# Engineering a nanobody against the endonuclease McrA

The target was the 5-methylcytosine-specific restriction endonuclease McrA from Sphingomonas.

Target sequence, possibly a single domain: MLDEEPFCRICVEAGRSTLSVVVDHIKRLADGGSDERPNKQALCKPCHDAKTASELELDRRARRDA

Starting nanobody, numbered sequentially along the chain: QVQLVESGGGPVEAGGSLRLSCAASGRTSSIAIMAWFRQAPGKEREFLSVLIWALGMPSIADSVKGRFTMSRDPAKITVYLQMNGLKPEDTAVYYCAARLFGSTYGPVRSQGGLDWGQGTQVTVSS

Predicted complex (target, then binder):
């Protein structure tokens, strides 16, 4: 996957070519996302960490509101 | 989603400078990218700049490179557009936009998947 998508998708969409280091589910499996290639993107570490932090914050809010 | 409020627009003489601000609220932890666009009367909305939030890295459209710069204040969840050497053709409504994690929409300049602010008017007189 990373050899097929060598640059971070978020960075490419913003016009920059940052090397990817991780495969990410665009929508997490726990949130109903597919494990198929269209739901996967390569990310750099900063973007992946930020997305993970966002997902954890949303999980925390969902538990509080439940 | 995320709410965006632009400010700092107004009248300015040619050659002058303005700094626009866009403050984000709501689900701000989900912001992946922020961008500036503008729309002059009778024209299509034009891409100006984009910033990858996790990296703090801006990119500027060639048409305004050297005159406009983009930056952020992460503590205030705010982005700025510094506009120098303003010309009458810079007269437009300036829009802030954000793209959140959780989807992919292709290049930001193609305008897919963006949450938009209300816009702020910039009017450059000669």
């Amino acid at each position: 996957m990373l050899d097929e998508e060598p640059f971070c998708r978020i960075c490419v969409e913003a016009g920059r070519s940052t090397l990817s280091v991780v495969v990410d589910h665009i929508k997490r499996l726990a949130d109903g996302g597919s494990d198929e290639r269209p739901n996967k993107q390569a990310l750099c570490k900063p973007c992946h960490d930020a997305k993970t932090a966002s997902e954890l914050e949303l999980d925390r809010r969902a538990r509080r509101d439940a | 989603q995320v709410q965006l409020v632009e400010s700092g627009g107004g009248p300015v003489e040619a050659g002058g400078s303005l700094r626009l601000s866009c403050a984000a609220s709501g689900r701000t932890s989900s912001i992946a990218i922020m961008a500036w666009f503008r729309q002059a009367p009778g024209k299509e909305r034009e891409f100006l700049s984009v910033l990858i939030w996790a990296l703090g890295m801006p990119s500027i459209a060639d048409s305004v490179k050297g005159r406009f710069t983009m930056s952020r204040d992460p503590a205030k969840i705010t982005v700025y557009l510094q506009m120098n050497g303003l010309k009458p053709e810079d007269t437009a409504v300036y829009y802030c936009a954000a793209r959140l994690f959780g989807s992919t929409y292709g290049p930001v300049r193609s305008q897919g998947g963006l949450d938009w602010g209300q816009g702020t008017q910039v009017t450059v007189s000669s």

Nothing was measured at the bench; all structures and effects on binding were predicted by a model.

## The CDR1 and CDR3 contacts

Trial 1 made the changes R27→K/S30→E/R99→Q/G106→L in the starting nanobody, which served as the baseline. In CDR1, R27 had rested against target L58, and S30 had hydrogen-bonded to target S54. In CDR3, R99 had formed a salt bridge with target E13, which also accepted a hydrogen bond from the backbone of binder G106.

Swapping in these residues was predicted to leave a far weaker binder. The variant could not be placed reliably on the target. Disrupting the interactions with target E13 was a plausible cause, but no single change could be blamed.

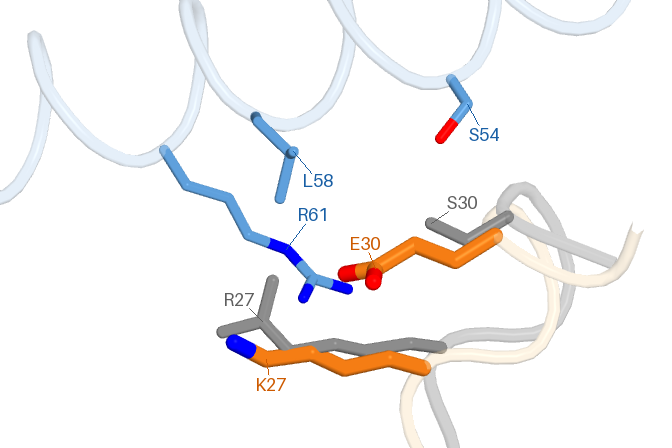
Binder changes S30→E and R27→K beside target S54, L58 and R61, with old side chains in gray, new ones in orange and target residues in blue. Each close-up shows one of several predicted models, with close polar atoms joined by dashes; the text follows the consensus of the predictions, so the two can differ.

Trial 2 tested G26→D in CDR1, where the glycine had only grazed target R61. Carrying this change, the binder was expected to attach about as firmly as before, and the baseline was kept. The aspartate found no lasting partner, which suggested that it lay too far out to pair with the arginine.

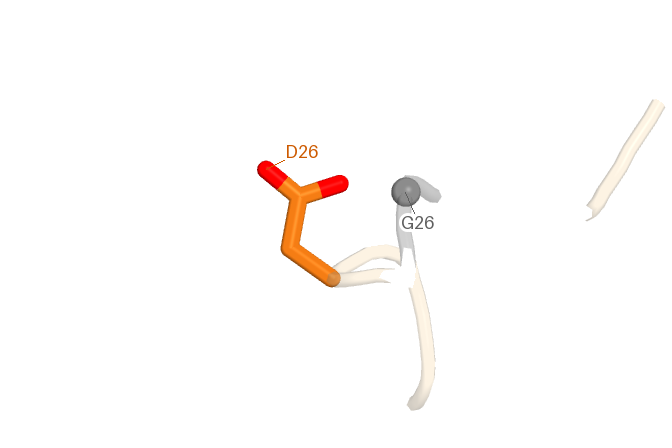
Binder change G26→D, with no target residue near enough to be drawn.

Trial 3 made F101→S in CDR3. The phenylalanine had nestled among target I10, A50, K51 and S54. Predicted affinity fell sharply, and F101 stayed. Serine kept contact only with target K51, so this small polar side chain probably left bare much of the surface that the ring had covered.

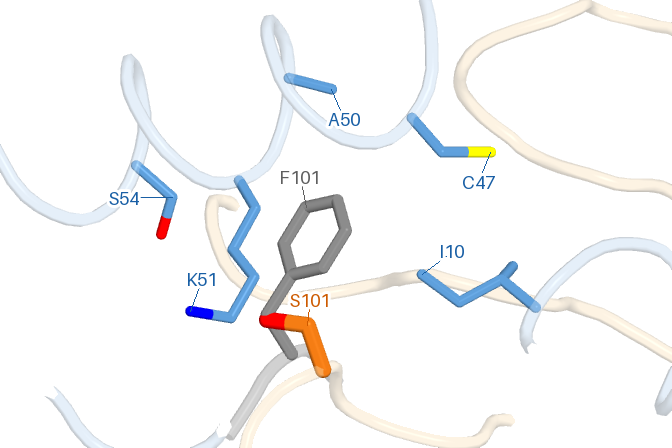
Binder change F101→S among target I10, C47, A50, K51 and S54.

Trial 4 applied R99→Y to the binder arginine that had paired with target E13. The change pushed predicted binding steeply downward and was discarded. No dependable bound structure emerged. Tyrosine can donate a hydrogen bond but has no positive charge, so loss of the salt bridge was a likely cause, perhaps compounded by a poor fit of the rigid ring.

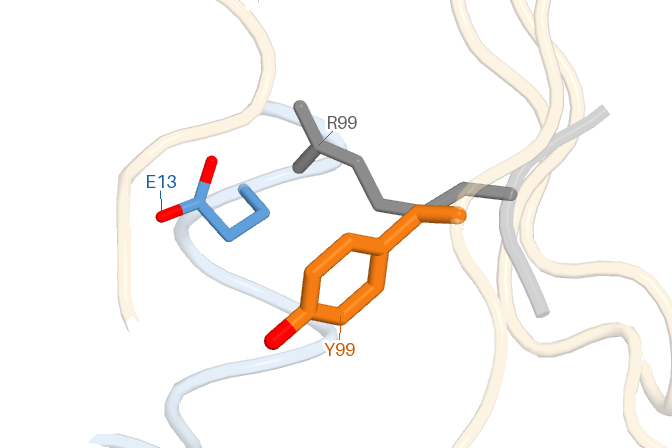
Binder change R99→Y beside target E13.

Trial 5 tested F101→I, again replacing the binder ring that had lain against target I10, A50, K51 and S54. After this change, the binder showed a large computed loss of affinity relative to the baseline, which was retained.

Isoleucine touched target A50 and K51 but missed I10 and S54, and the backbone of binder S29 lost its hydrogen bond to target S54. Together with the serine result, this suggested that hydrophobicity was not enough and that the site needed the reach and flat face of the ring.

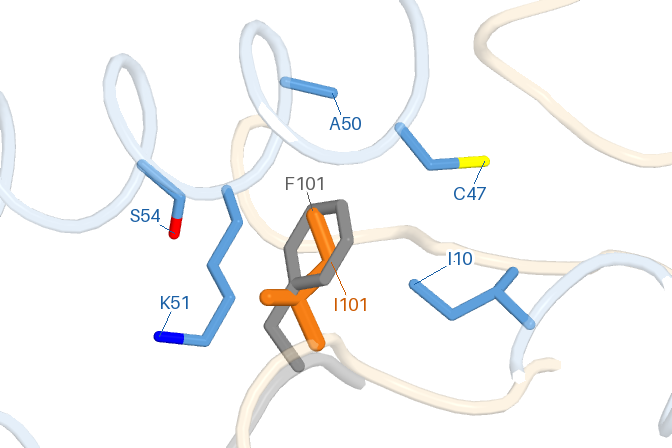
Binder change F101→I among target I10, C47, A50, K51 and S54.

Trial 6 introduced S29→F in CDR1. The serine had leaned on target E57 while its backbone hydrogen-bonded to target S54. In the model, this change rendered the nanobody more potent at binding, and the variant became the baseline.

F29 lay across target E57, L58 and R61, although the backbone bond was no longer seen. Glutamate and arginine have nonpolar stems beneath their charged tips, and with the leucine these probably offered the ring a hydrophobic patch on the helix.

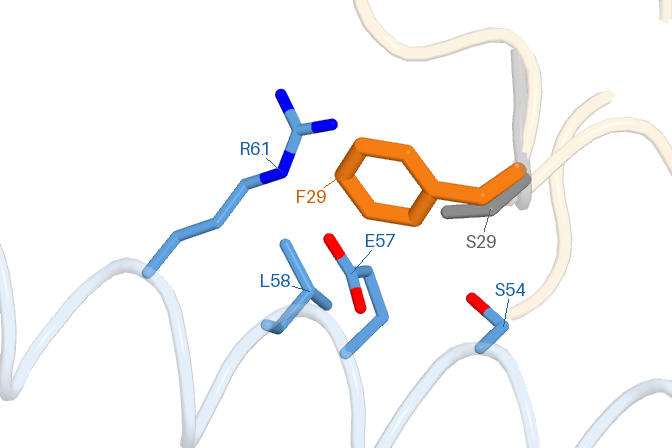
Binder change S29→F beside target S54, E57, L58 and R61.

## Around target E13 and R16

Trial 7 made P107→L in CDR3, where the proline had just brushed target E13. Swapping in leucine was predicted to leave an about equally good binder, so the proline stayed. Leucine made fuller contact with target E13, but extra nonpolar contact with this charged residue apparently added little.

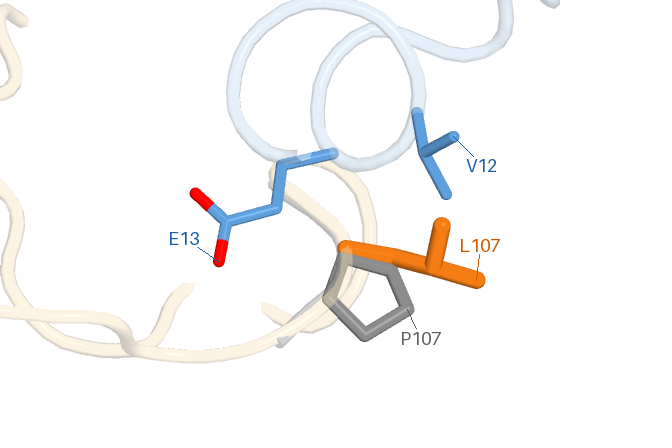
Binder change P107→L near target V12 and E13.

Trial 8 combined F29→S/P58→T/T104→H/V108→I. In the baseline, binder F29 had covered target E57, L58 and R61, and binder T104 had touched target R9 and I26. The backbones of binder P58 and V108 had hydrogen-bonded to target R16 and the target E13 backbone, respectively. Carrying these changes, the binder was expected to attach less firmly, and none was adopted.

Both backbone bonds survived. Binder H104 touched target R9 but not I26, and binder S29 only skimmed target S54 and E57. Since the set undid the gain of trial 6, removal of the ring was the simplest explanation, though the other changes may have contributed.

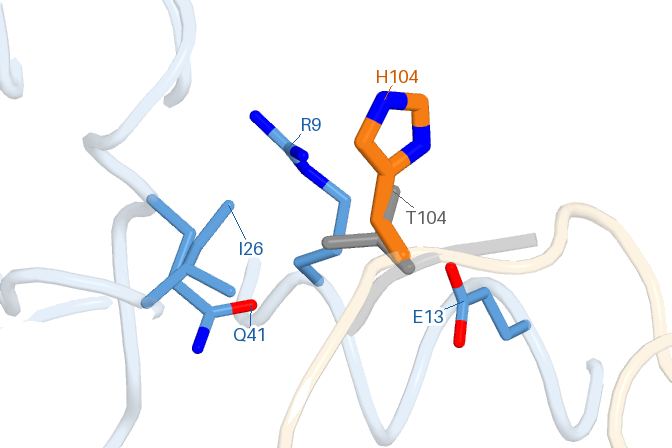
Binder change T104→H near target R9, E13, I26 and Q41.

Trial 9 spanned all the CDRs with S30→T/I33→N/M57→E/Y105→S. Binder S30 had hydrogen-bonded to target S54, while binder I33 and M57 had rested on target I10 and R16, respectively. Binder Y105 had made only slight contact with target E13 in this baseline. Predicted affinity went up, and the whole set joined F29 in a new baseline.

Binder E57 formed a salt bridge with target R16, and binder T30 settled against target L58. Binder N33 only grazed target I10 and A14, as binder S105 did target E13. Elsewhere, binder A32 met target I10, and binder F29 gained both packing and a backbone hydrogen bond with target S54. The new charge pair and a closer fit of CDR1 were both plausible reasons, but the trial could not separate them.

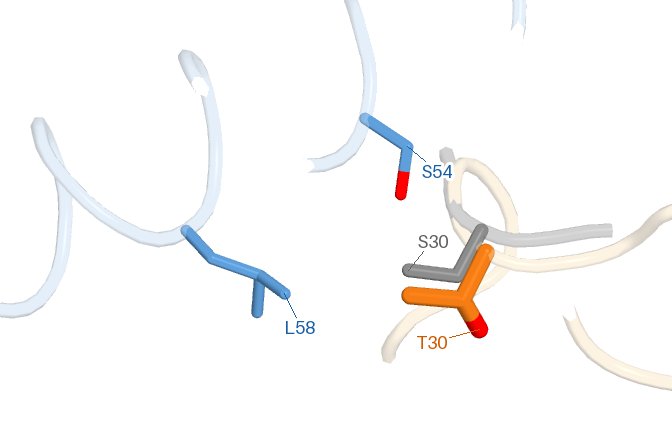
Binder change S30→T beside target S54 and L58.

## The CDR2 face and its neighbouring loops

Trial 10 tested F29→Y/T30→H/I52→W/T104→Q. Binder F29 had lain along target S54, E57, L58 and R61, with binder T30 also on target L58. In CDR2, I52 had fitted against target C11, A14 and R16. Binder T104 had hydrogen-bonded to target E13 and touched target I26. Together the changes pushed modelled binding far downward, and the baseline stood.

Binder Y29 and W52 kept most or all of the old partners, while binder H30 and Q104 hydrogen-bonded to target S54 and Q41, respectively. However, binder R27, A32 and A54 lost their respective contacts with target L58, I10 and C47. The larger side chains may have wedged the surfaces apart, at a cost that new hydrogen bonds could not repay.

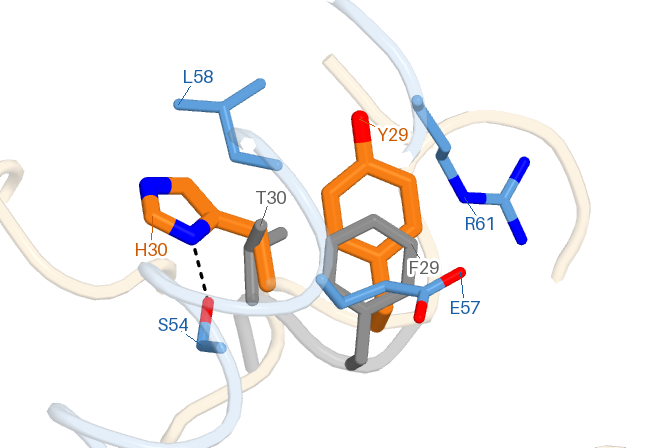
Binder changes F29→Y and T30→H beside target S54, E57, L58 and R61.

Trial 11 made I52→M/L55→F/P58→R/F101→M. Binder I52 had contacted target C11, A14 and R16, binder L55 had leaned on target P46, and the backbone of binder P58 had bonded to target R16. Binder F101 had occupied its site among target I10, A50, K51 and S54.

After these changes, the binder showed a large predicted loss of affinity, and they were dropped. The model found no convincing arrangement of the complex. Trials 3 and 5 made the loss of F101 a reasonable suspect, without clearing the CDR2 changes.

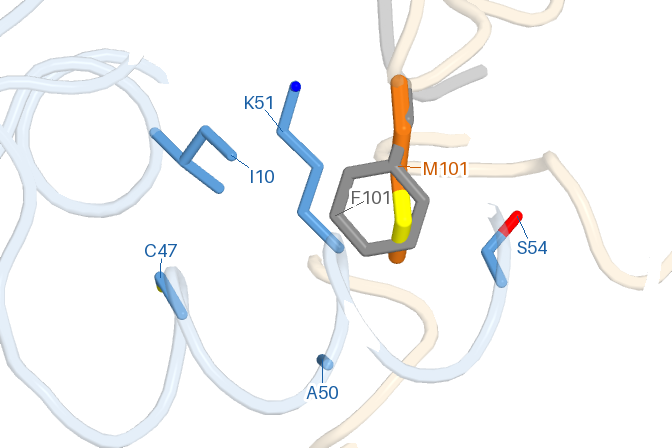
Binder change F101→M among target I10, C47, A50, K51 and S54.

Trial 12 introduced A54→I in CDR2, where the alanine had sat against target P46 and C47. This rendered the nanobody neither clearly more nor less potent in predicted binding, and alanine was retained. Isoleucine kept those contacts and also reached target A50. The position seemed to have room for a larger side chain without rewarding it.

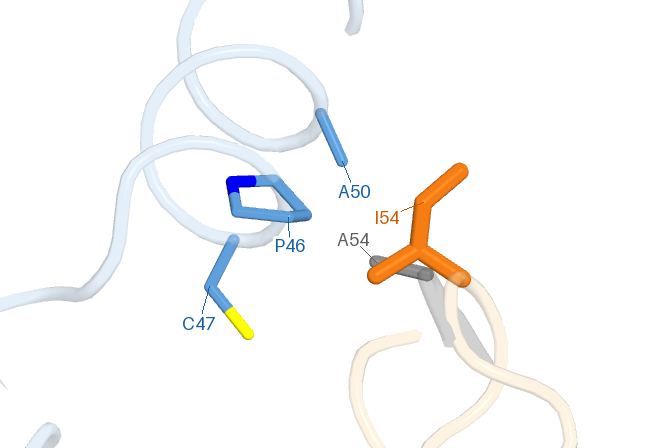
Binder change A54→I beside target P46, C47 and A50.

Trial 13 tested P58→T alone, at the binder proline whose backbone had hydrogen-bonded to target R16. Swapping in threonine was computed to leave a binder of about equal strength, and the baseline was unchanged.

The bond persisted, as suited an interaction made by the main chain. Binder E57 gained packing against target R16, while hydrogen bonds were lost from binder S59 to the target A14 backbone and from binder T104 to target E13. These shifts may have been minor or may have cancelled out.

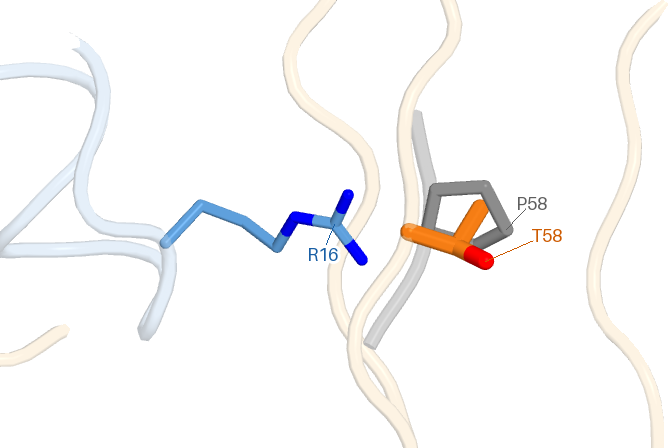
Binder change P58→T beside target R16.

## Along the target helix bearing S54

Trial 14 made T30→D in CDR1, where the threonine had rested on target L58. Carrying aspartate, the binder was predicted to attach less firmly, so T30 stayed.

D30 hydrogen-bonded to target S54 instead of touching the leucine, and binder F29 lost its backbone bond to that serine. The carboxylate probably displaced an existing bond while giving up nonpolar contact, and it would also have been costly to strip of water.

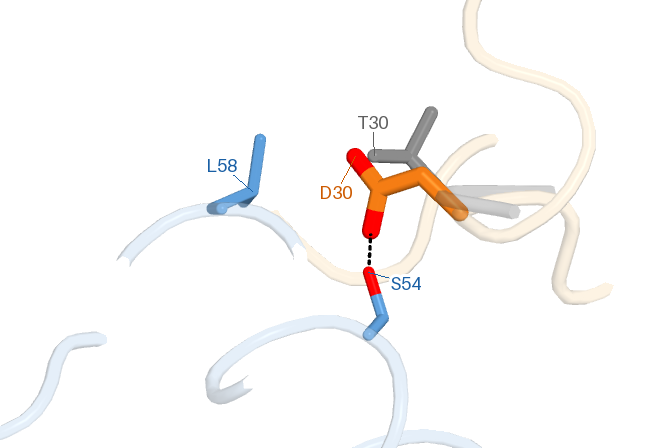
Binder change T30→D beside target S54 and L58.

Trial 15 combined I52→F/F101→R/S105→G/G106→I. Binder I52 had met target C11, A14 and R16, and binder F101 had met target I10, A50, K51 and S54. Target E13 had been lightly touched by binder S105 and hydrogen-bonded by the backbone of binder G106. Predicted affinity dropped steeply, and the set was rejected.

With no trustworthy bound structure, contacts could not explain the result. Arginine may have been unwelcome in a largely nonpolar site beside target K51, and replacing the flexible G106 may have distorted CDR3.

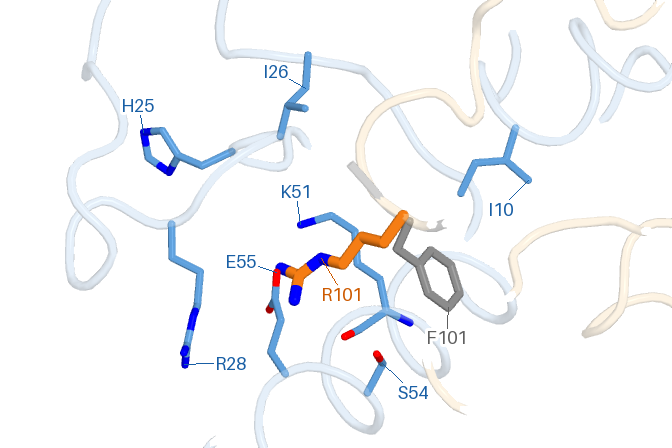
Binder change F101→R, with the variant overlaid on the baseline's pose, near target I10, H25, I26, R28, K51, S54 and E55.

Trial 16 applied F29→S/T30→S/E57→M/S105→Y, restoring the starting sequence except for N33. Binder F29 had covered target S54, E57, L58 and R61, and binder T30 had touched target L58. Binder E57 had paired with target R16, and binder S105 had brushed target E13. The changes pushed predicted binding downward and were not kept.

Binder S29 only skimmed target A50, S54 and E57, and binder S30 again hydrogen-bonded to target S54. Binder M57 lay against target R16 with no charge to offer, and binder Y105 hardly reached target E13. Loss of the ring and the salt bridge probably contributed, though their shares were unknown.

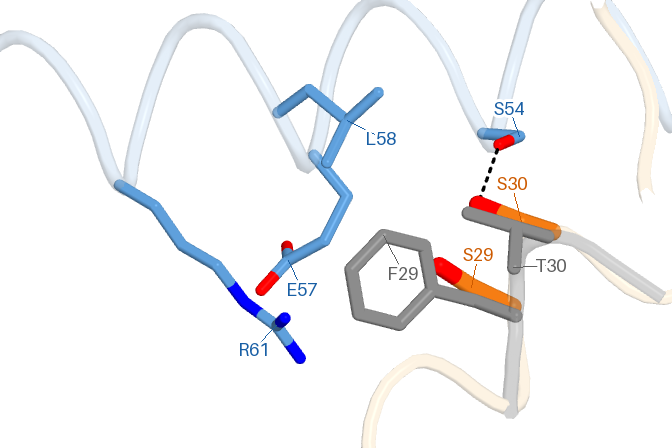
Binder changes F29→S and T30→S beside target S54, E57, L58 and R61.

## The interface as a whole

The best design was the baseline set in trial 9, carrying S29→F/S30→T/I33→N/M57→E/Y105→S. It was predicted to bind better than the starting nanobody, and its interface was modelled with confidence.

Final sequence: QVQLVESGGGPVEAGGSLRLSCAASGRTFTIANMAWFRQAPGKEREFLSVLIWALGEPSIADSVKGRFTMSRDPAKITVYLQMNGLKPEDTAVYYCAARLFGSTSGPVRSQGGLDWGQGTQVTVSS

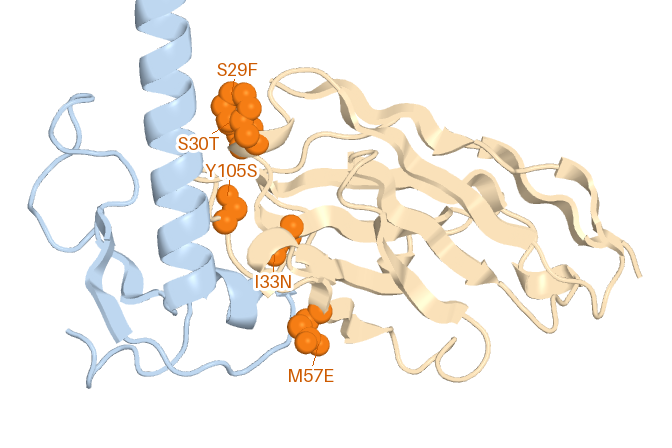
The whole final complex, with the target in pale blue, the binder in pale orange and the side chains that differ from the start as orange spheres.

The predictions favored phenylalanine at binder position 101, spanning target I10 and the helix bearing A50, K51 and S54, and another at position 29, lying over target E57, L58 and R61. They also favored arginine at position 99 to pair with target E13, which was further held by binder T104 and the backbones of G106 and V108. Single changes supported the choices at 29, 99 and 101, as well as threonine over aspartate at 30. Support for an acidic residue at binder position 57 facing target R16, isoleucine at 52 and glycine at 106 was less direct, since these positions changed only in groups.

The changes tried singly at binder positions 26, 54, 58 and 107 made little predicted difference, even when they added contact. The predictions argued against shrinking F101, giving up the charge pair at R99, placing an acid at position 30, or enlarging several interface side chains at once.